Substitutions in a nanobody against a putative pre-16S rRNA nuclease

Target, a putative pre-16S rRNA nuclease from Verrucomicrobiae (possibly one domain of it): MNALGIDHGDKRMGIAGGDALGMMAHPLEMILAKPFENFLKRLEEILAERQVEQIVVGMPRNMDGSFGPQAVKVQEFVALLEKSVTVPVRTWDERLTSVAAERALREAGINAKDAKAKVDASAAAVMLQGYLDSLSM

Starting nanobody, numbered sequentially along the chain: QVQLVESGGGLVQPGGSLRLSCVDSRSFFSAFIMNWYRQAPGKERELVAALIVALGTVYADSVKGRFTISRDNAKNTVYLQMRDLKPEDTAVYYCNLVSLAPGAPSPWGQGTQVTVSS

Predicted complex (target, then binder):
Amino acid sequence: MNALGIDHGDKRMGIAGGDALGMMAHPLEMILAKPFENFLKRLEEILAERQVEQIVVGMPRNMDGSFGPQAVKVQEFVALLEKSVTVPVRTWDERLTSVAAERALREAGINAKDAKAKVDASAAAVMLQGYLDSLSM
Amino acid sequence: QVQLVESGGGLVQPGGSLRLSCVDSRSFFSAFIMNWYRQAPGKERELVAALIVALGTVYADSVKGRFTISRDNAKNTVYLQMRDLKPEDTAVYYCNLVSLAPGAPSPWGQGTQVTVSS
């Protein structure tokens, strides 16, 4: 399964891809979020170049499962994206994956501040990795 | 039940090299962190190396420059290449996988003994 992860941001979108075996995510690039036409043009190039079969967008939820203002922006982005591309689009819970990744990094000996910084810097890849891990179950 | 199998340990002289292997008994696995730990007699288990998907590798200071962690996805195998081995590297070595999936197991294997002795 060739999946592409998107970490939505107001100014920049983080893009991550999986490897050909669908086992490991890696960061690809950051794309400016606006204007949407330019973002979409670059995204479609990536979808074709990598033969992407699905898009996974990180969904920020509060720990209680509720939607905050950023989640509303992501939902709107997803709705627009679904109208714009032919590849299936789904969401994946970004918050729980980030927490698990930070904990795992701390257990690997990385202090809490650095662990958070590493997860934030690679948020699309970390989110996509959580999705890929769920598929191997 | 998921089970990790470590191999490649043995008796080696100081300055020697060994390559440890870690294989998951399942046909495939996906994991966010692939770790090697070691435990010497009378000591706590300690992290030796970690391969963290998308974020790179982490090594204990005592092994930096001498040990290399890697993964062969096609063989579903994690390696620890150990060079310039020293008596203080003597320990049982364990691999461990950390998944980001809810409820995914984080199993310990049986370990493989590395003994560095003149």

All structures and changes in binding described here are computer predictions, not laboratory measurements.

Round 1. Problem: Ala101, in the binder's CDR3, rests against target Asp133 and Met137. What does p.Ala101Val do? Solution: Predicted binding is weaker, so the starting design stays. The variant has no reliable placement on the target. Valine branches next to the backbone and may crowd a spot that suits a single methyl group.

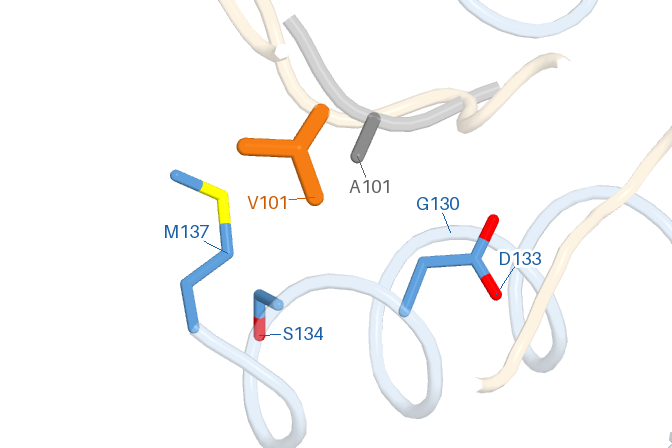
Close-up of p.Ala101Val with target Asp133, Ser134 and Met137, showing, as in all close-ups, the old side chain in gray, the new one in orange and target residues in blue. Here and below, any dashes link polar atoms that lie close in one sampled model; some don't hold up in repeat predictions, and the text doesn't count them.

Round 2. Problem: Binder Leu55, in CDR2, touches target Leu105 and Lys118. How does p.Leu55Phe compare? Solution: It ranks about the same and is not kept. The ring keeps Lys118 and trades Leu105 for target Val119, Ser122 and Val126, while binder Leu47 loses target Ala108. This largely hydrophobic patch seems to accept either side chain, with gains and losses cancelling.

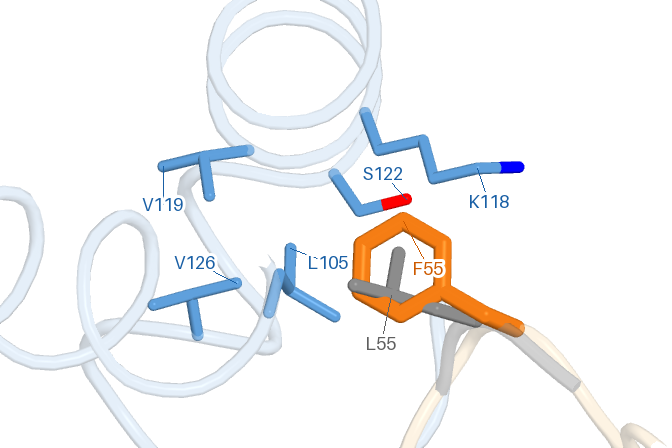
p.Leu55Phe among target Leu105, Lys118, Val119, Ser122 and Val126.

Round 3. Problem: In CDR1, binder Ser30 lies against target Asp133 and hydrogen-bonds to it. What follows from p.Ser30Thr? Solution: Predicted affinity falls, and serine stays. Threonine keeps the Asp133 bond, adds one to target Ser136 and touches Met23. These contacts do not explain the loss.

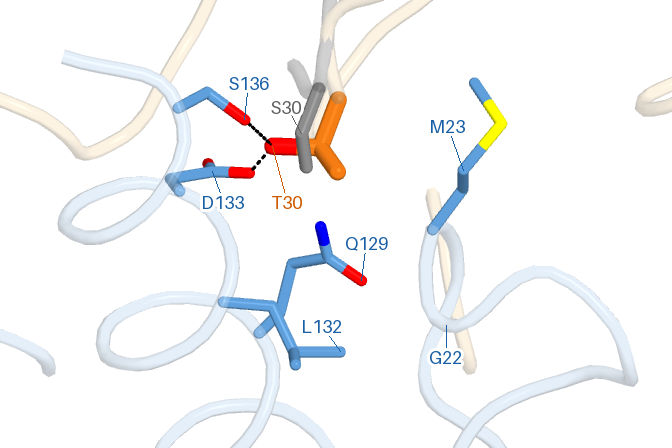
p.Ser30Thr with target Met23, Asp133 and Ser136.

Round 4. Problem: What if p.Ser30His puts a polar ring in place of the binder hydroxyl that bonds to target Asp133? Solution: The design ranks lower and is dropped. Its position on the target is uncertain. Histidine can donate a hydrogen bond, but perhaps not with the reach and angle of serine.

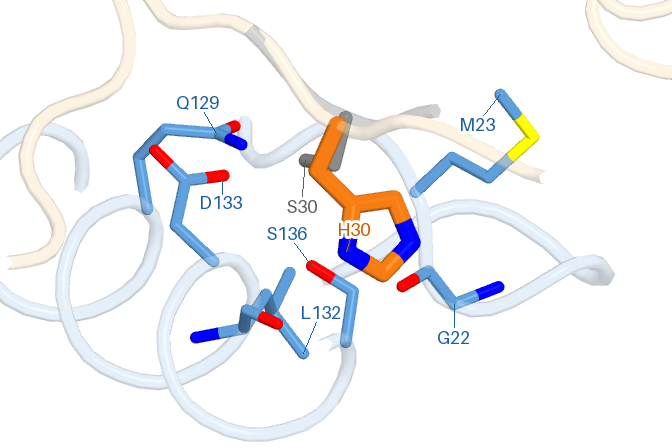
p.Ser30His near target Met23, Leu132 and Asp133.

Round 5. Problem: Binder Val53, in CDR2, nestles against target Met24, Ala25 and Gln129. What is the effect of p.Val53Ile, which adds one carbon? Solution: There is a large predicted loss, and valine is retained. No trustworthy complex emerges. Since both side chains are branched and hydrophobic, a tight fit is the likely cause.

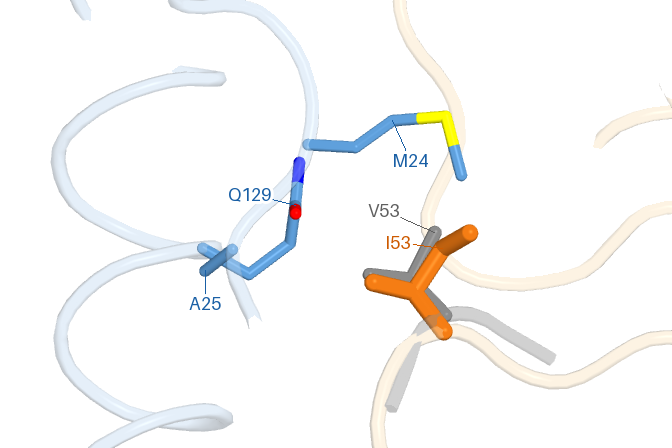
p.Val53Ile with target Met24, Ala25 and Gln129.

Round 6. Problem: Binder Ile52, also in CDR2, makes a hydrophobic contact with target Leu105. How does p.Ile52Lys fare? Solution: Predicted binding is much weaker, so Ile52 stays. The variant cannot be docked with confidence. Lysine probably gives up a compact fit while bringing a charge to a nonpolar surface.

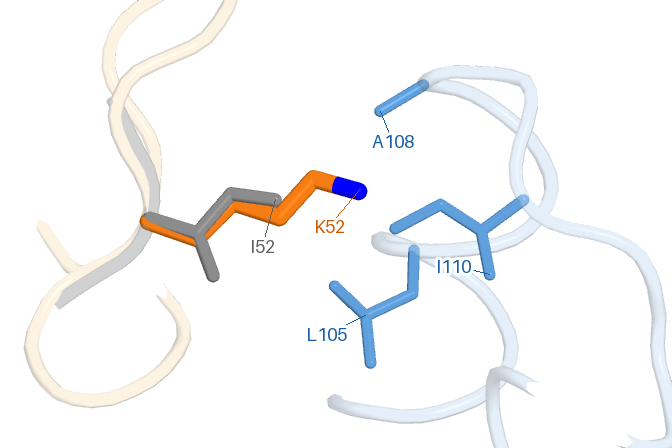
p.Ile52Lys, laid onto the earlier design's pose, with target Leu105, Ala108 and Ile110.

Round 7. Problem: Binder Ser30 still bonds to target Asp133. What happens with the hydrophobic side chain of p.Ser30Leu? Solution: It ranks far lower and is set aside, with no dependable binding arrangement. Leucine cannot replace the hydroxyl's hydrogen bond and apparently offers too little in return.

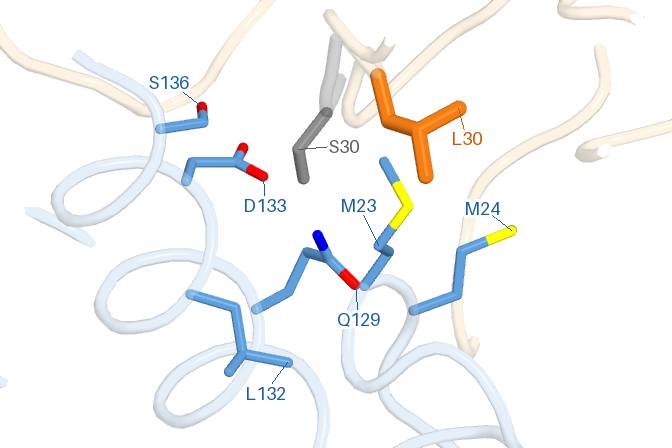
p.Ser30Leu near target Met23, Met24 and Asp133.

Round 8. Problem: Binder Phe28, in CDR1, has no consistent contact with the target. What does p.Phe28Leu bring? Solution: The result is a predicted loss, and phenylalanine stays. The complex becomes uncertain, which direct contacts cannot explain. The ring may help hold CDR1 in shape.

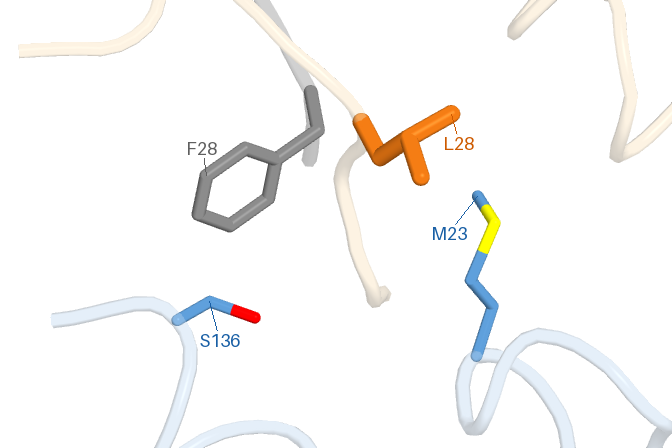
p.Phe28Leu with target Met23 and Ser136.

Round 9. Problem: How does the aromatic p.Ile52Phe compare with the binder isoleucine that touches target Leu105? Solution: Predicted affinity falls sharply, and the starting design remains the best design so far. No convincing placement is found. Taken with lysine, this suggests that the site needs isoleucine's compact shape as well as its hydrophobicity.

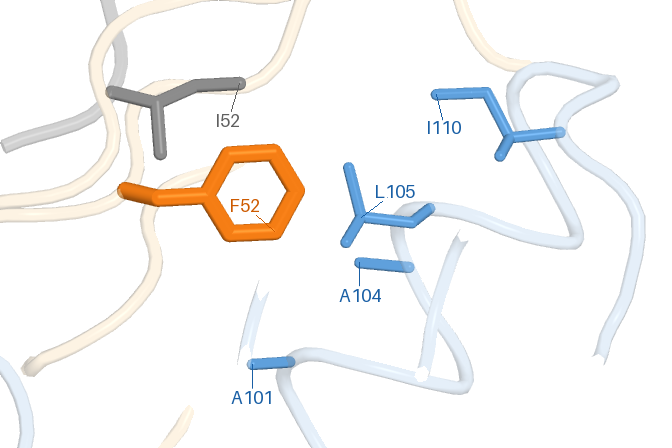
p.Ile52Phe with target Ala101, Ala104, Leu105 and Ile110.

Round 10. Problem: Binder Phe32, in CDR1, lies against target Ala101, Ala104 and Gln129. What happens when p.Phe32Gly removes its side chain? Solution: Predicted binding is stronger, and this becomes the best design so far. The Gly32 backbone hydrogen-bonds to target Asp133. Binder Ala54 gains a backbone bond to target Ser122 and a contact with Ala125. Binder Leu55 exchanges target Lys118 for Val119, and binder Leu100 loses target Gly130. Removing the ring probably lets the loops settle differently, bringing their backbones within bonding distance.

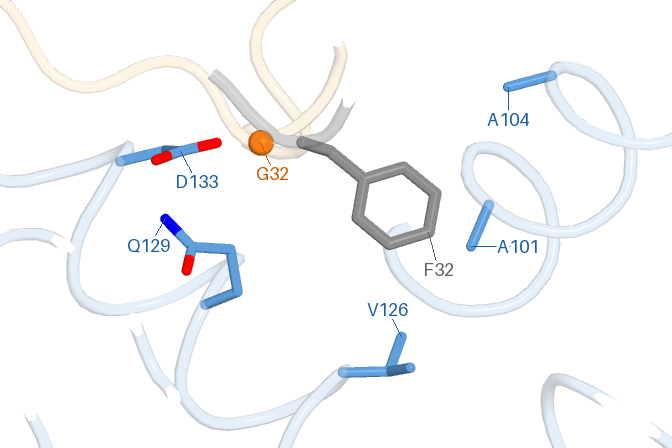
p.Phe32Gly with target Ala101, Ala104, Gln129 and Asp133.

Round 11. Problem: With Gly32 carried forward, binder Ala101 touches target Asp133 and Ser134. What does the positive charge of p.Ala101Arg do? Solution: The variant ranks much lower and is not kept. Its docking is unreliable. Arginine could in principle pair with Asp133, but the valine result also suggests that room is short here.

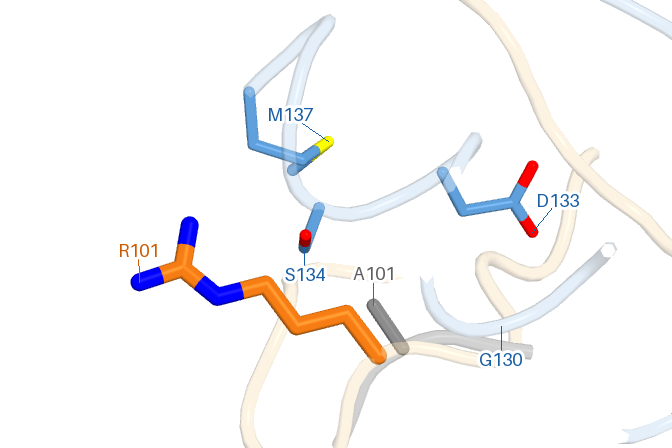
p.Ala101Arg near target Asp133, Ser134 and Met137.

Round 12. Problem: Binder Ser30 now hydrogen-bonds to target Asp133 and the Met23 backbone, and its own backbone bonds to target Ser136. What comes of p.Ser30Gly? Solution: Predicted affinity falls, so serine stays. Only the backbone bond to Ser136 survives. The loss probably reflects the missing hydroxyl and its bonds.

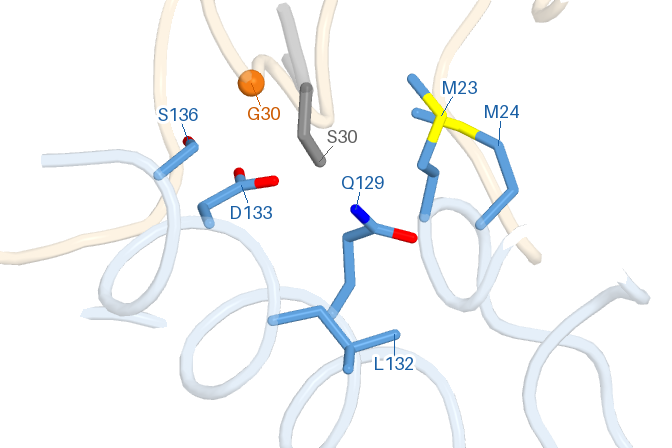
p.Ser30Gly with target Met23, Asp133 and Ser136.

Round 13. Problem: Starting from the same binder serine, bonded to target Met23, Asp133 and Ser136, how does p.Ser30Trp fare? Solution: There is a large predicted gain, and Trp30 joins Gly32 in the best design so far. Tryptophan gives up Asp133 but hydrogen-bonds to the backbones of target Met23 and Leu132 and keeps the backbone bond to Ser136. It also lies against target Met23, Met24, Leu132, Leu135 and Ser136, while binder Leu55 regains target Lys118. The indole probably succeeds by combining a broad hydrophobic face with a hydrogen-bond donor. Threonine, histidine and leucine each offer only part of that, though they were tried with Phe32 still present.

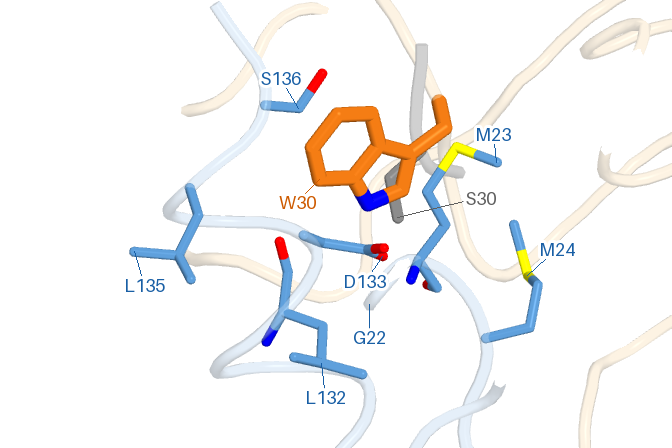
p.Ser30Trp among target Met23, Met24, Leu132, Leu135 and Ser136.

Round 14. Problem: Binder Phe29, next to Trp30, only grazes target Ser136. What is the effect of p.Phe29Met? Solution: Predicted binding is far weaker, and Phe29 is retained. Methionine makes no lasting target contact, and Trp30 loses its bond to target Leu132 and its packing against Leu132 and Leu135. Phe29 may brace the loop that positions the indole.

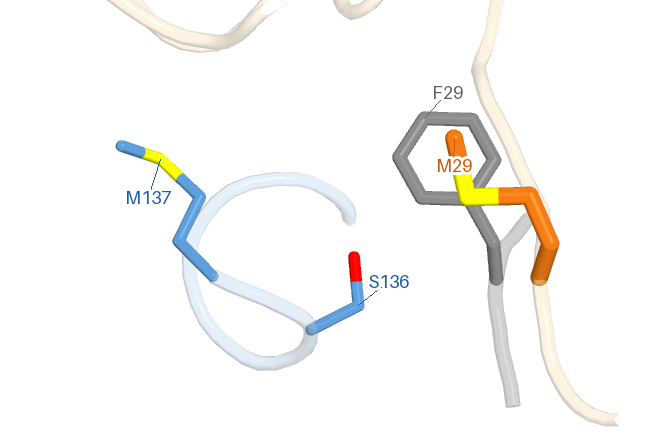
p.Phe29Met with target Ser136 and Met137.

Round 15. Problem: What if p.Phe29Ser replaces that binder ring, which just brushes target Ser136, with a small polar group? Solution: This ranks far lower and is discarded. Serine has no stable hold on the target, and Trp30 loses the same interactions with target Leu132 and Leu135. Such unlike replacements having the same effect supports a structural role for the ring.

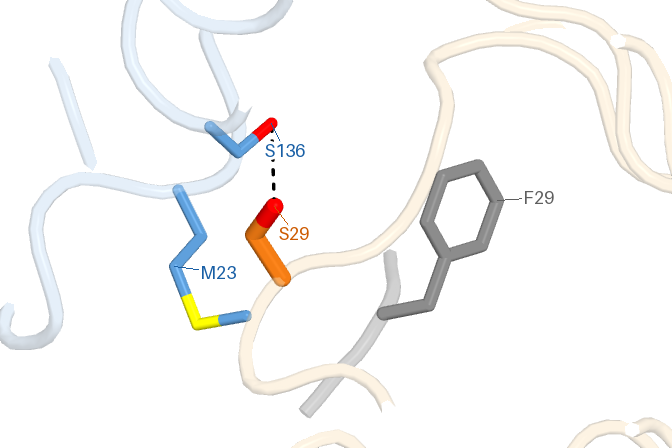
p.Phe29Ser, with the old binder laid onto the new pose, near target Met23 and Ser136.

Round 16. Problem: Binder Ile33, in CDR1, touches target Ala104. How does p.Ile33Tyr compare? Solution: Predicted affinity falls steeply, so isoleucine stays. Tyrosine still reaches Ala104, but binder Ile52 loses that residue, and binder Leu100 loses its backbone bond to target Thr97. The larger ring probably nudges the neighboring loops out of place.

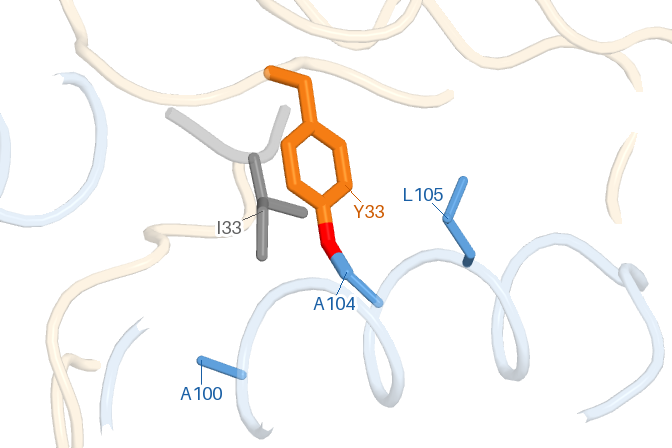
p.Ile33Tyr with target Ala100, Ala104 and Leu105.

Round 17. Problem: Binder Leu100, in CDR3, sits against target Thr97, Ala100, Ala101 and Gln129, with backbone hydrogen bonds to Thr97 and Asp133. What follows from p.Leu100Arg? Solution: The outcome is a large predicted loss, and leucine is kept. The variant cannot be positioned reliably. A long, charged side chain probably suits this uncharged patch poorly and may disturb the backbone bonds too.

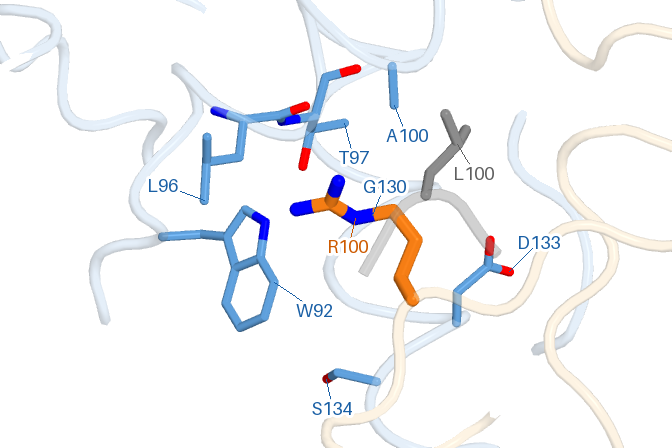
p.Leu100Arg, laid onto the earlier design's pose, near target Thr97, Ala100 and Asp133.

Round 18. Problem: Binder Ala101 still contacts target Asp133 and Ser134. What does p.Ala101Lys do? Solution: Predicted binding is much weaker, and alanine stays. No well-defined complex results. Valine, arginine and lysine all rank below alanine, which points to limited space even with an acidic partner nearby.

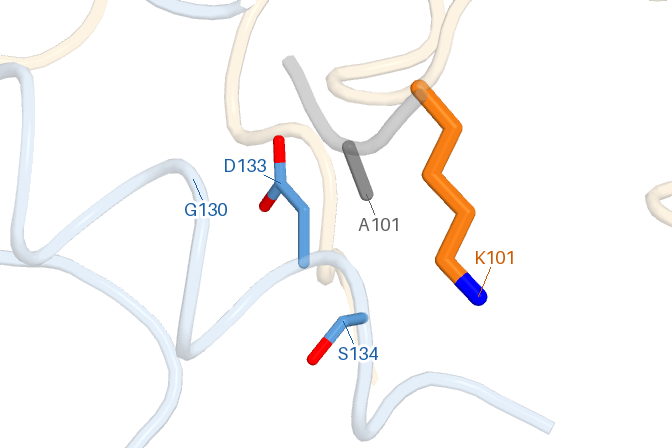
p.Ala101Lys, laid onto the earlier design's pose, with target Gly130, Asp133 and Ser134.

The best design overall carries p.Ser30Trp/p.Phe32Gly. It ranks far higher than the starting design, and its interface is predicted with confidence.

Final sequence: QVQLVESGGGLVQPGGSLRLSCVDSRSFFWAGIMNWYRQAPGKERELVAALIVALGTVYADSVKGRFTISRDNAKNTVYLQMRDLKPEDTAVYYCNLVSLAPGAPSPWGQGTQVTVSS

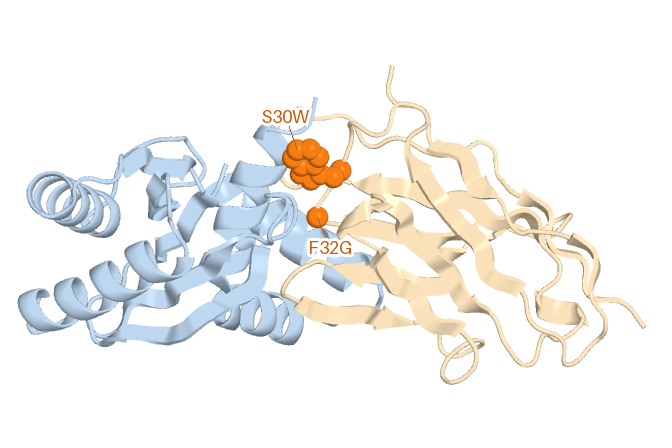
The whole final complex, with the target in pale blue, the binder in pale orange and the side chains that differ from the start as orange spheres.

What does this target want from a binder? The predictions favor close hydrophobic packing on its helices and the loop around Met23, secured by backbone hydrogen bonds. In CDR1, they favor tryptophan at binder position 30, against target Met23, Met24, Leu132 and Leu135, and glycine at 32, whose backbone bonds to target Asp133. Tryptophan was tried only alongside Gly32 and may depend on it. Binder Phe28 and Phe29 are best left in place, probably as supports for the loop.

Elsewhere, the predictions favor compact aliphatic side chains: binder Ile33 and Ile52 over target Ala104 and Leu105, Val53 against target Met24 and Gln129, Leu100 beside target Thr97 and Ala100, and Ala101 next to target Asp133 and Ser134. Binder position 55 takes leucine or phenylalanine about equally well. The predictions argue against extra bulk at binder positions 33, 52, 53 and 101, and against positive charge at 52, 100 and 101, however inviting target Asp133 looks as a partner.